User: The target is a protein of unknown function from a freshwater metagenome, and the binder is a 73-residue miniprotein. How does the starting design sit?

Target: MATVRLRRGAQEDVAKADGSQLSAIANGLKKLQVSPDLRGEALGDNLAGYRKLVLGCRKLRIVYKYDPLEDLVIVIAIGRRRDEEVYKLALSRISDDSADSLGDI

Starting binder: SLRIRRLQLLANVAIYNLLNQGVSIREARRRVVARFPELDPRGIARDVRAAGREVVKYMSREQRRAFDRRNGQ

Predicted starting complex, target first:
Amino acid sequence: MATVRLRRGAQEDVAKADGSQLSAIANGLKKLQVSPDLRGEALGDNLAGYRKLVLGCRKLRIVYKYDPLEDLVIVIAIGRRRDEEVYKLALSRISDDSADSLGDI
Amino acid sequence: SLRIRRLQLLANVAIYNLLNQGVSIREARRRVVARFPELDPRGIARDVRAAGREVVKYMSREQRRAFDRRNGQ
């Protein structure tokens, strides 16, 4: 199983979630802990090197990357696919890609 | 409440991370209880035991033996 860490922005995304979203997020994060390299779908273009996991409600996505050397999943954004919301969040956060953005998990 | 449920989500992530890093069930429980003072310690204890049953499904035979040793089995 892998270590899963949420960047600060992803923790803020959890703090905004409602009850049904929280259940879907919790299940998604567990899947990433189990087999992160077999889960989700690779993203391309400006998000090349990142993956998305479609959550049970199909309106939510987790955008993450997997570091196989550290066996580490870093969650960048959690949000809706609609209007490319989650991908826009992830793009804005990747430009601030530093270790100090990692959450306290 | 949503506040408690959000904290429970984060606590569950921490639990799995600790067990995955080779921390014992007893020590993982102790650390998570200390980390999340707003959560019911009995709920954390239950969640750590449940996580322990889950993580062993993905262990090699060698990893499982080490897990059982550090957990008093």

Expert: All structures and binding effects here are model predictions, not experimental findings. The binder's first helix lies along the target. Near its start, Leu2, Arg5 and Arg6 meet the stretch from target Ala15 to Leu22, and Leu9 rests against target Val14, Leu22, Ile25 and Ala26. Farther along, binder Val13 and Tyr16 reach target Gln33, while Asn17 and Asn20 hydrogen-bond to the backbone of the target's first few residues. The binder's third helix adds Val55 and Tyr58 beside target Met1.

User: Each mutant alters the best binder so far, which we'll call the reference. What about arginine 5 to tyrosine with valine 13 to glutamate?

Expert: That is a large predicted loss. The model cannot place the mutant reliably. Arg5 had bonded to the backbone of target Gly19, and the backbone of Val13 to target Gln33. A stiff ring at one site or a charge at the other could be responsible.

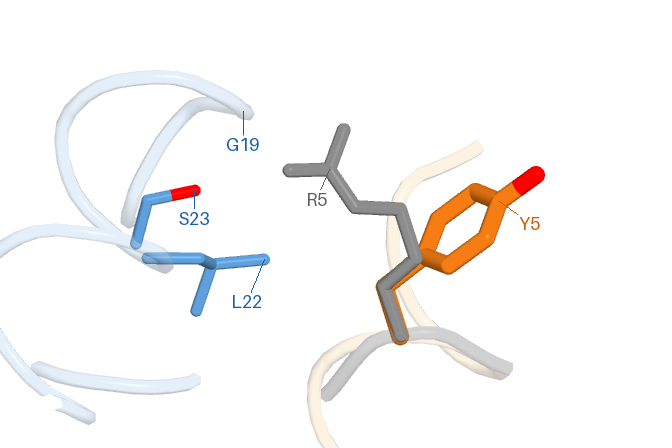
Arginine 5 to tyrosine, overlaid on the reference pose near target Gly19, Leu22 and Ser23, with the old side chain gray, the new one orange and target residues blue. Throughout, dashed lines are the polar contacts of just the one model drawn; the description keeps to bonds found in a majority of the models.

User: And asparagine 20 to serine?

Expert: It is expected to help, and becomes the reference. Serine gives up asparagine's backbone bonds to target Met1 and Ala2 and only grazes Met1. However, binder Arg6 now reaches target Val14, Val13 meets target Val4, and Gln21 bonds to target Thr3. The smaller residue may let the helix settle differently.

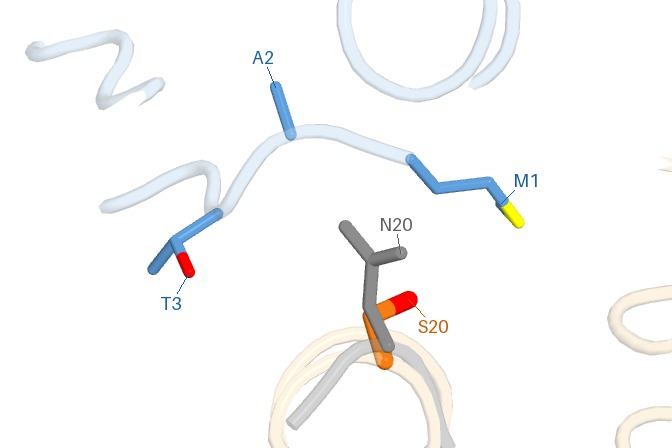
Asparagine 20 to serine, beside target Met1, Ala2 and Thr3.

User: What does arginine 6 to phenylalanine do?

Expert: It is predicted to be tolerated, with no real change, so the reference stays. The ring still covers target Val14 and Ala15, but loses target Leu22 and arginine's backbone bonds to target Ala15 and Ala17. Nonpolar coverage can apparently make up for those bonds.

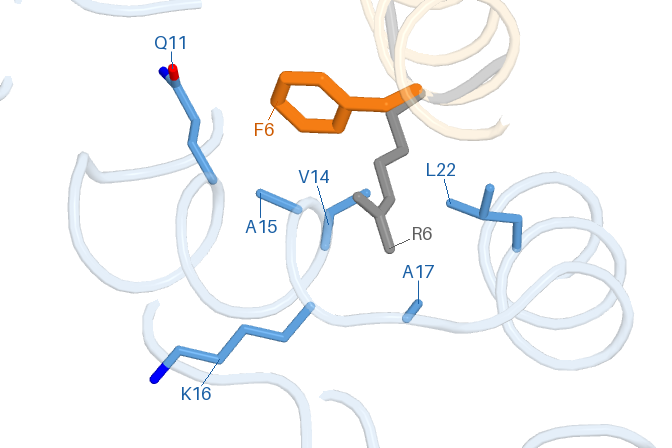
Arginine 6 to phenylalanine, near target Val14, Ala15, Ala17 and Leu22.

User: How about leucine 2 to alanine?

Expert: This mutant is inferior by the score. Leu2 only brushes target Ala17, Asp18, Gly19 and Leu22, but alanine makes no lasting contact, and binder Arg5 loses its bond to target Gly19. Leucine may help hold this end of the helix in place.

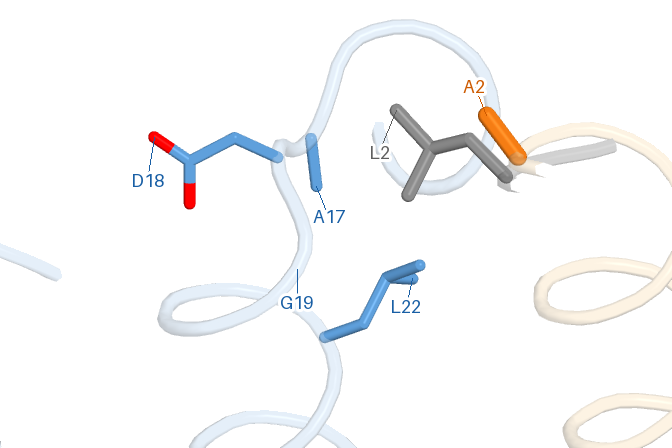
Leucine 2 to alanine, near target Ala17, Asp18, Gly19 and Leu22.

User: Leucine 10 to phenylalanine, with serine 20 to asparagine?

Expert: The pair is predicted to stabilize the complex, and both carry forward. Leu10 touched target Ile105, whereas the ring lies against target Gln11 and Val14. The restored Asn20 meets target Met1 and bonds to the backbone of target Ala2. Contacts shift elsewhere too, including a lost salt bridge between binder Glu54 and target Lys30. Since serine did better than asparagine earlier, phenylalanine is the likelier contributor, though it is not tested alone.

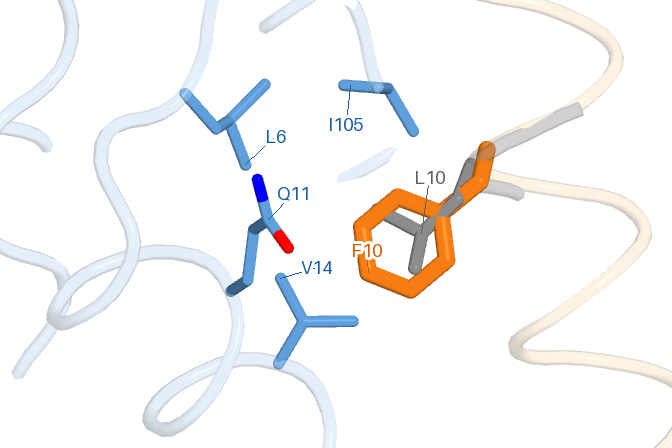
Leucine 10 to phenylalanine, among target Leu6, Gln11, Val14 and Ile105.

User: What happens with leucine 9 to valine and methionine 59 to aspartate?

Expert: They are expected to hurt. Leu9 spans target Val14, Ile25, Ala26 and Leu29, while the shorter valine reaches only Val14. Asp59 loses methionine's contact with target Met1, and binder Tyr58 leaves target Val34. Both mutations remove nonpolar packing, so either could matter.

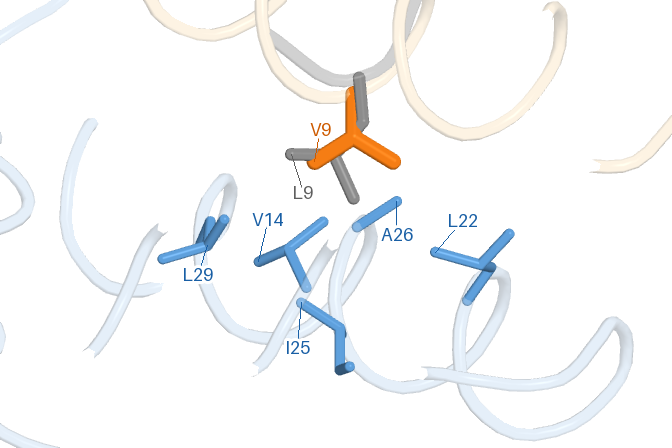
Leucine 9 to valine, facing target Val14, Ile25, Ala26 and Leu29.

User: And leucine 9 to tyrosine?

Expert: That is predicted to be severely damaging, and no convincing binding arrangement emerges. Leucine fits among nonpolar target side chains, where tyrosine's rigid ring and hydroxyl are probably too bulky and too polar.

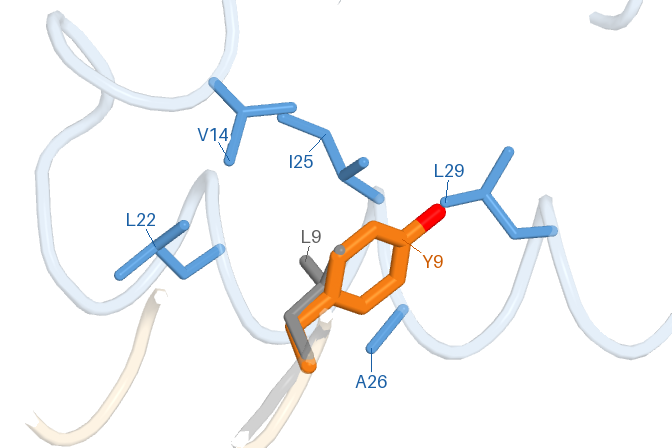
Leucine 9 to tyrosine, overlaid on the reference pose near target Val14, Leu22, Ile25, Ala26 and Leu29.

User: What about arginine 6 to asparagine?

Expert: It brings a large predicted loss. The binder adopts a different pose, with Asn6 bonding to the backbone of target Ala2 and Val4 and touching target Gln33, far from arginine's site. A short polar side chain probably cannot cover target Val14 and Ala15 as arginine and phenylalanine do.

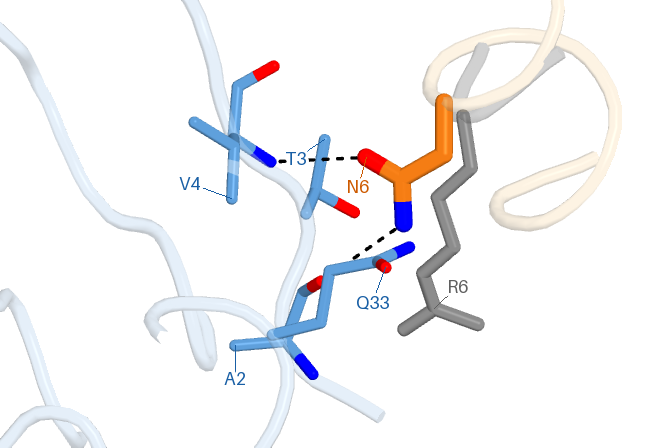
Arginine 6 to asparagine, with the old binder overlaid on the new pose near target Ala2, Thr3, Val4 and Gln33.

User: And arginine 6 to glutamate?

Expert: This is predicted to destabilize the complex greatly, leaving its arrangement uncertain. Glutamate offers less nonpolar surface to target Val14, Ala15 and Leu22, and cannot donate arginine's hydrogen bond to the Ala15 backbone. Neutral phenylalanine was tolerated, so losing the positive charge is unlikely to be the whole explanation.

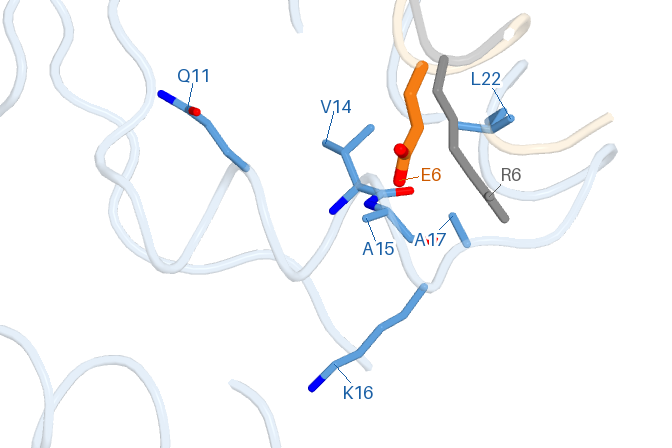
Arginine 6 to glutamate, overlaid on the reference pose near target Val14, Ala15 and Leu22.

User: How do phenylalanine 10 to tryptophan, asparagine 17 to serine and asparagine 20 to proline fare together?

Expert: They are far inferior by the score, and the model finds no dependable placement. The two asparagines had bonded to target Ala2, Val4 and Gln33. Serine has less reach, proline can disrupt a helix, and tryptophan may crowd target Gln11 and Val14. Their effects cannot be separated.

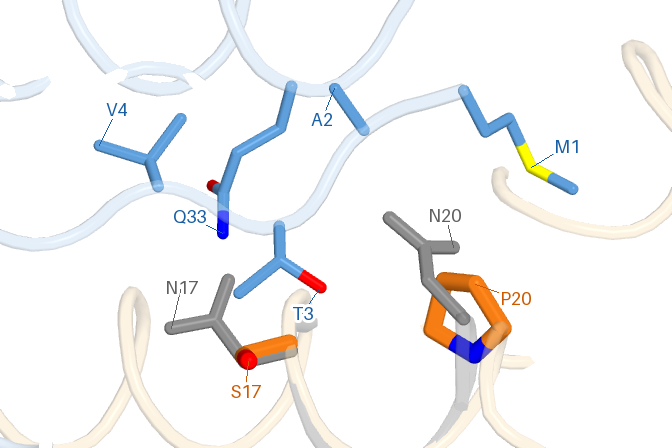
Asparagine 17 to serine and asparagine 20 to proline, overlaid on the reference pose near target Met1 to Val4 and Gln33.

User: Isoleucine 4 to arginine, with valine 55 to methionine?

Expert: The predicted effect is neutral, and neither is kept. Binder position 4 has no persistent target contact either way, and Met55 touches target Met1 as valine did. Binder Val13 loses target Leu29 without evident cost.

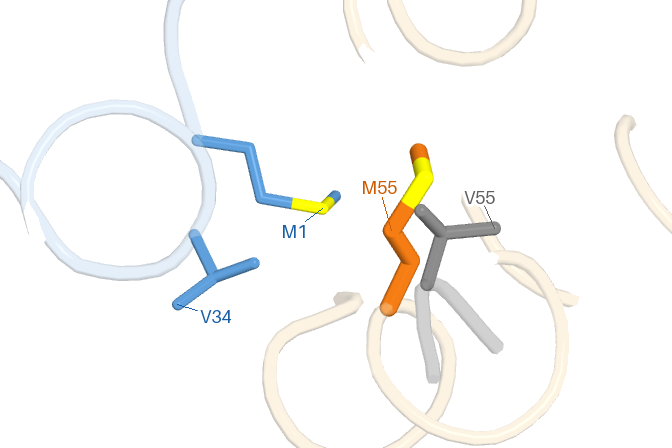
Valine 55 to methionine, beside target Met1 and Val34.

User: What about arginine 5 to methionine with valine 56 to proline?

Expert: This is a predicted gain and gives the new reference. Met5 still lies on target Gly19, although arginine's hydrogen bonds to Gly19 and target Ser23 are gone. A flexible nonpolar chain may suit the exposed backbone at that glycine. Position 56 stays off the target, but proline could reshape the binder's third helix, where Val55 loosens from target Met1. The credit remains unassigned.

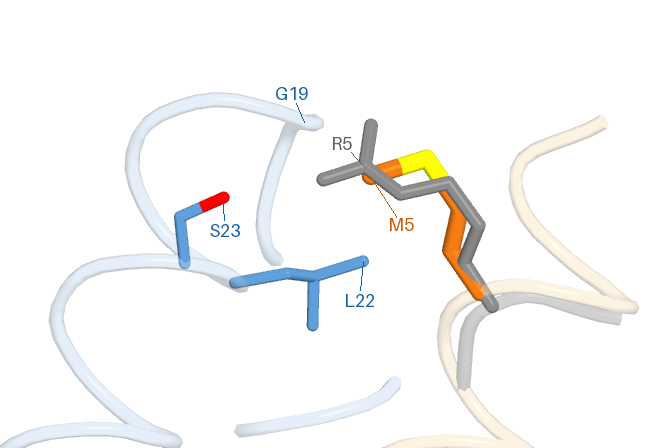
Arginine 5 to methionine, near target Gly19, Leu22 and Ser23.

User: Then methionine 5 to glutamine with glutamine 63 to glutamate?

Expert: That combination is expected to hurt. Gln5 merely skims target Gly19 and Leu22, Glu63 loses a faint contact with target Met1, and binder Tyr58 leaves target Ser35. This fits a preference for nonpolar packing at position 5, though the added charge could also contribute.

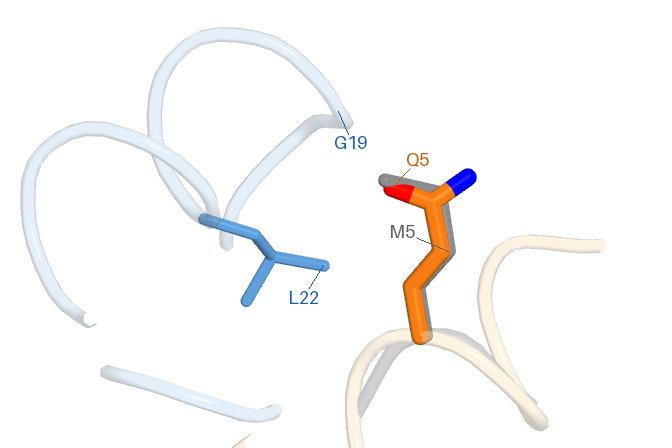
Methionine 5 to glutamine, beside target Gly19 and Leu22.

User: And leucine 9 to arginine, glutamine 21 to methionine and arginine 35 to lysine?

Expert: The trio is predicted to be highly damaging, with no trustworthy model of the complex. Placing a charge against target Val14, Ile25 and Ala26 is the likeliest cause. However, Met21 also cannot keep glutamine's bond to target Thr3, and Arg35 had been touching target Ile105.

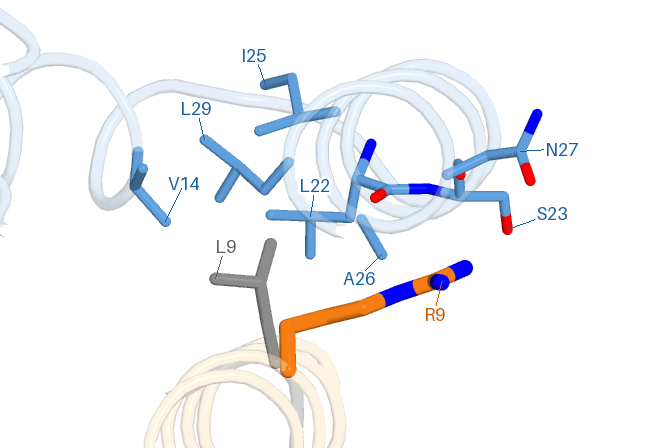
Leucine 9 to arginine, overlaid on the reference pose near target Val14, Leu22, Ile25, Ala26 and Leu29.

User: What do phenylalanine 10 to methionine and arginine 35 to methionine do?

Expert: They are predicted to destabilize the complex. In the reference, Phe10 lies against target Gln11, Val14 and Ile105, with Arg35 also on Ile105. Neither methionine holds a target contact, which suggests that being nonpolar is not enough and that shape matters here.

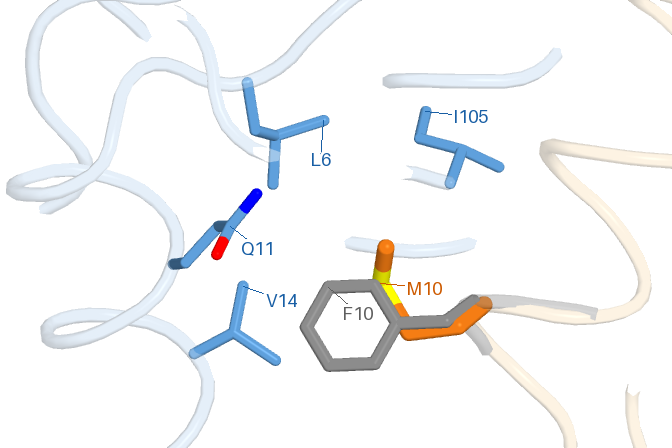
Phenylalanine 10 to methionine, among target Leu6, Gln11, Val14 and Ile105.

User: How about methionine 5 to arginine, phenylalanine 10 to leucine and tyrosine 16 to serine?

Expert: The result is a predicted loss. Arg5 regains its backbone bond to target Gly19, but Leu10 only grazes target Leu6 and Gln11. Ser16 bonds to target Gln33, replacing tyrosine's broad contact with target Lys30, Gln33 and Val34. Binder Val13 and Asn17 also lose their bonds to that glutamine. The new bonds apparently do not repay what is lost.

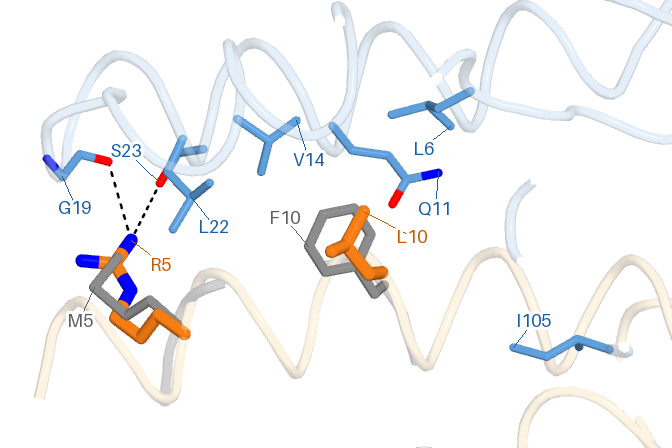
Phenylalanine 10 to leucine and methionine 5 to arginine, near target Leu6, Gln11, Val14, Gly19 and Ile105.

User: Methionine 5 to threonine, with valine 13 to histidine?

Expert: This mutant is far inferior by the score. Thr5 touches target Leu22 instead of Gly19. His13 trades valine's contacts with target Leu29 and Gln33 for target Val4, Leu6 and Ile105, including a backbone bond to Val4. Meanwhile, binder Asn17 and Asn20 lose their bonds to target Gln33, and Tyr16 leaves target Val34. The larger histidine may pry this region apart, though threonine could share the blame.

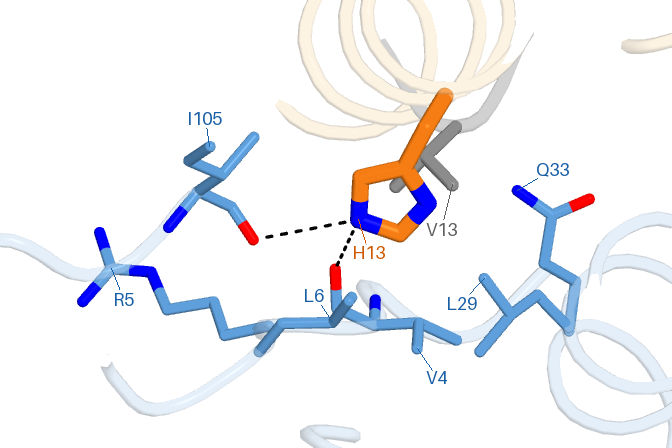
Valine 13 to histidine, among target Val4, Leu6, Leu29, Gln33 and Ile105.

User: What about asparagine 12 to glutamine, valine 55 to isoleucine and glycine 72 to alanine?

Expert: Together they are predicted to be advantageous, and all are kept. Asn12 only brushed target Gln33, whereas the longer glutamine bonds to the backbone of target Ala26. Ile55 lightly touches target Val34 as well as Met1, and position 72 stays clear of the target. Binder Arg6 gains target Val14 while losing its bond to target Ala17, and Leu9 regains target Leu22. Gln12 is a plausible contributor, but no mutant isolates it.

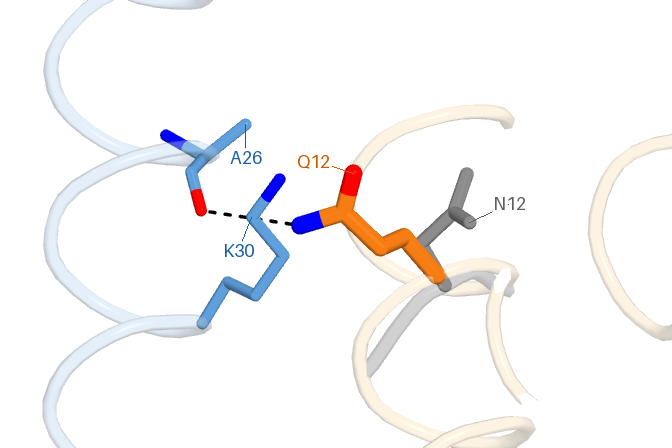
Asparagine 12 to glutamine, near target Ala26 and Lys30.

User: Which design comes out best overall?

Expert: That last mutant, which is far superior to the start by the score and has a confidently predicted interface. Its changes from the start are Met5, Phe10, Gln12, Ile55, Pro56 and Ala72.

Final binder: SLRIMRLQLFAQVAIYNLLNQGVSIREARRRVVARFPELDPRGIARDVRAAGREIPKYMSREQRRAFDRRNAQ

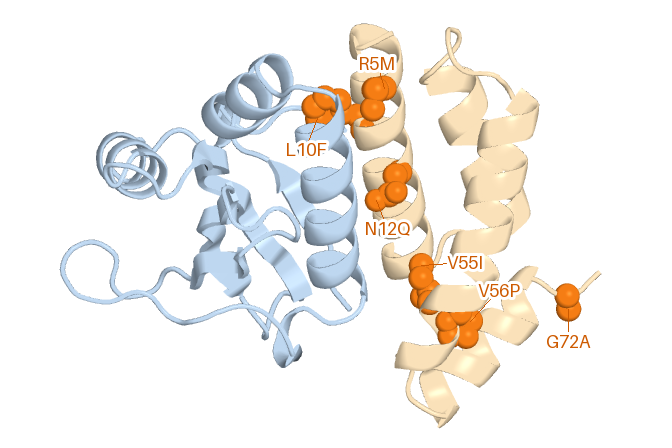
The whole final complex, with the target pale blue, the binder pale orange and side chains that differ from the start as orange spheres.

User: So what does this target want from a binder?

Expert: The predictions favor a helix with well-fitted nonpolar contacts. Binder Leu9 sits against target Val14, Leu22, Ile25 and Ala26. Position 6 needs enough side chain to cover target Val14 and Ala15, as arginine or phenylalanine provides, and Leu2 supports the helix's start.

With less certainty, since these changed alongside other residues, they favor methionine at 5 over target Gly19, phenylalanine at 10 against target Val14 and Ile105, compact valine at 13 by target Leu29, and tyrosine at 16 across target Lys30, Gln33 and Val34. Binder Gln12, Asn17, Asn20 and Gln21 supply hydrogen bonds, largely to target backbone, although serine also serves at 20. Binder Glu54, Tyr58 and Met59 round out the interface.

The predictions argue against asparagine or glutamate at 6, tyrosine at 9 and trimming Leu2. More tentatively, they disfavor a smaller or charged residue at 9, a larger polar one at 13, proline at 20, and trading aromatic packing at 10 or 16 for a smaller side chain.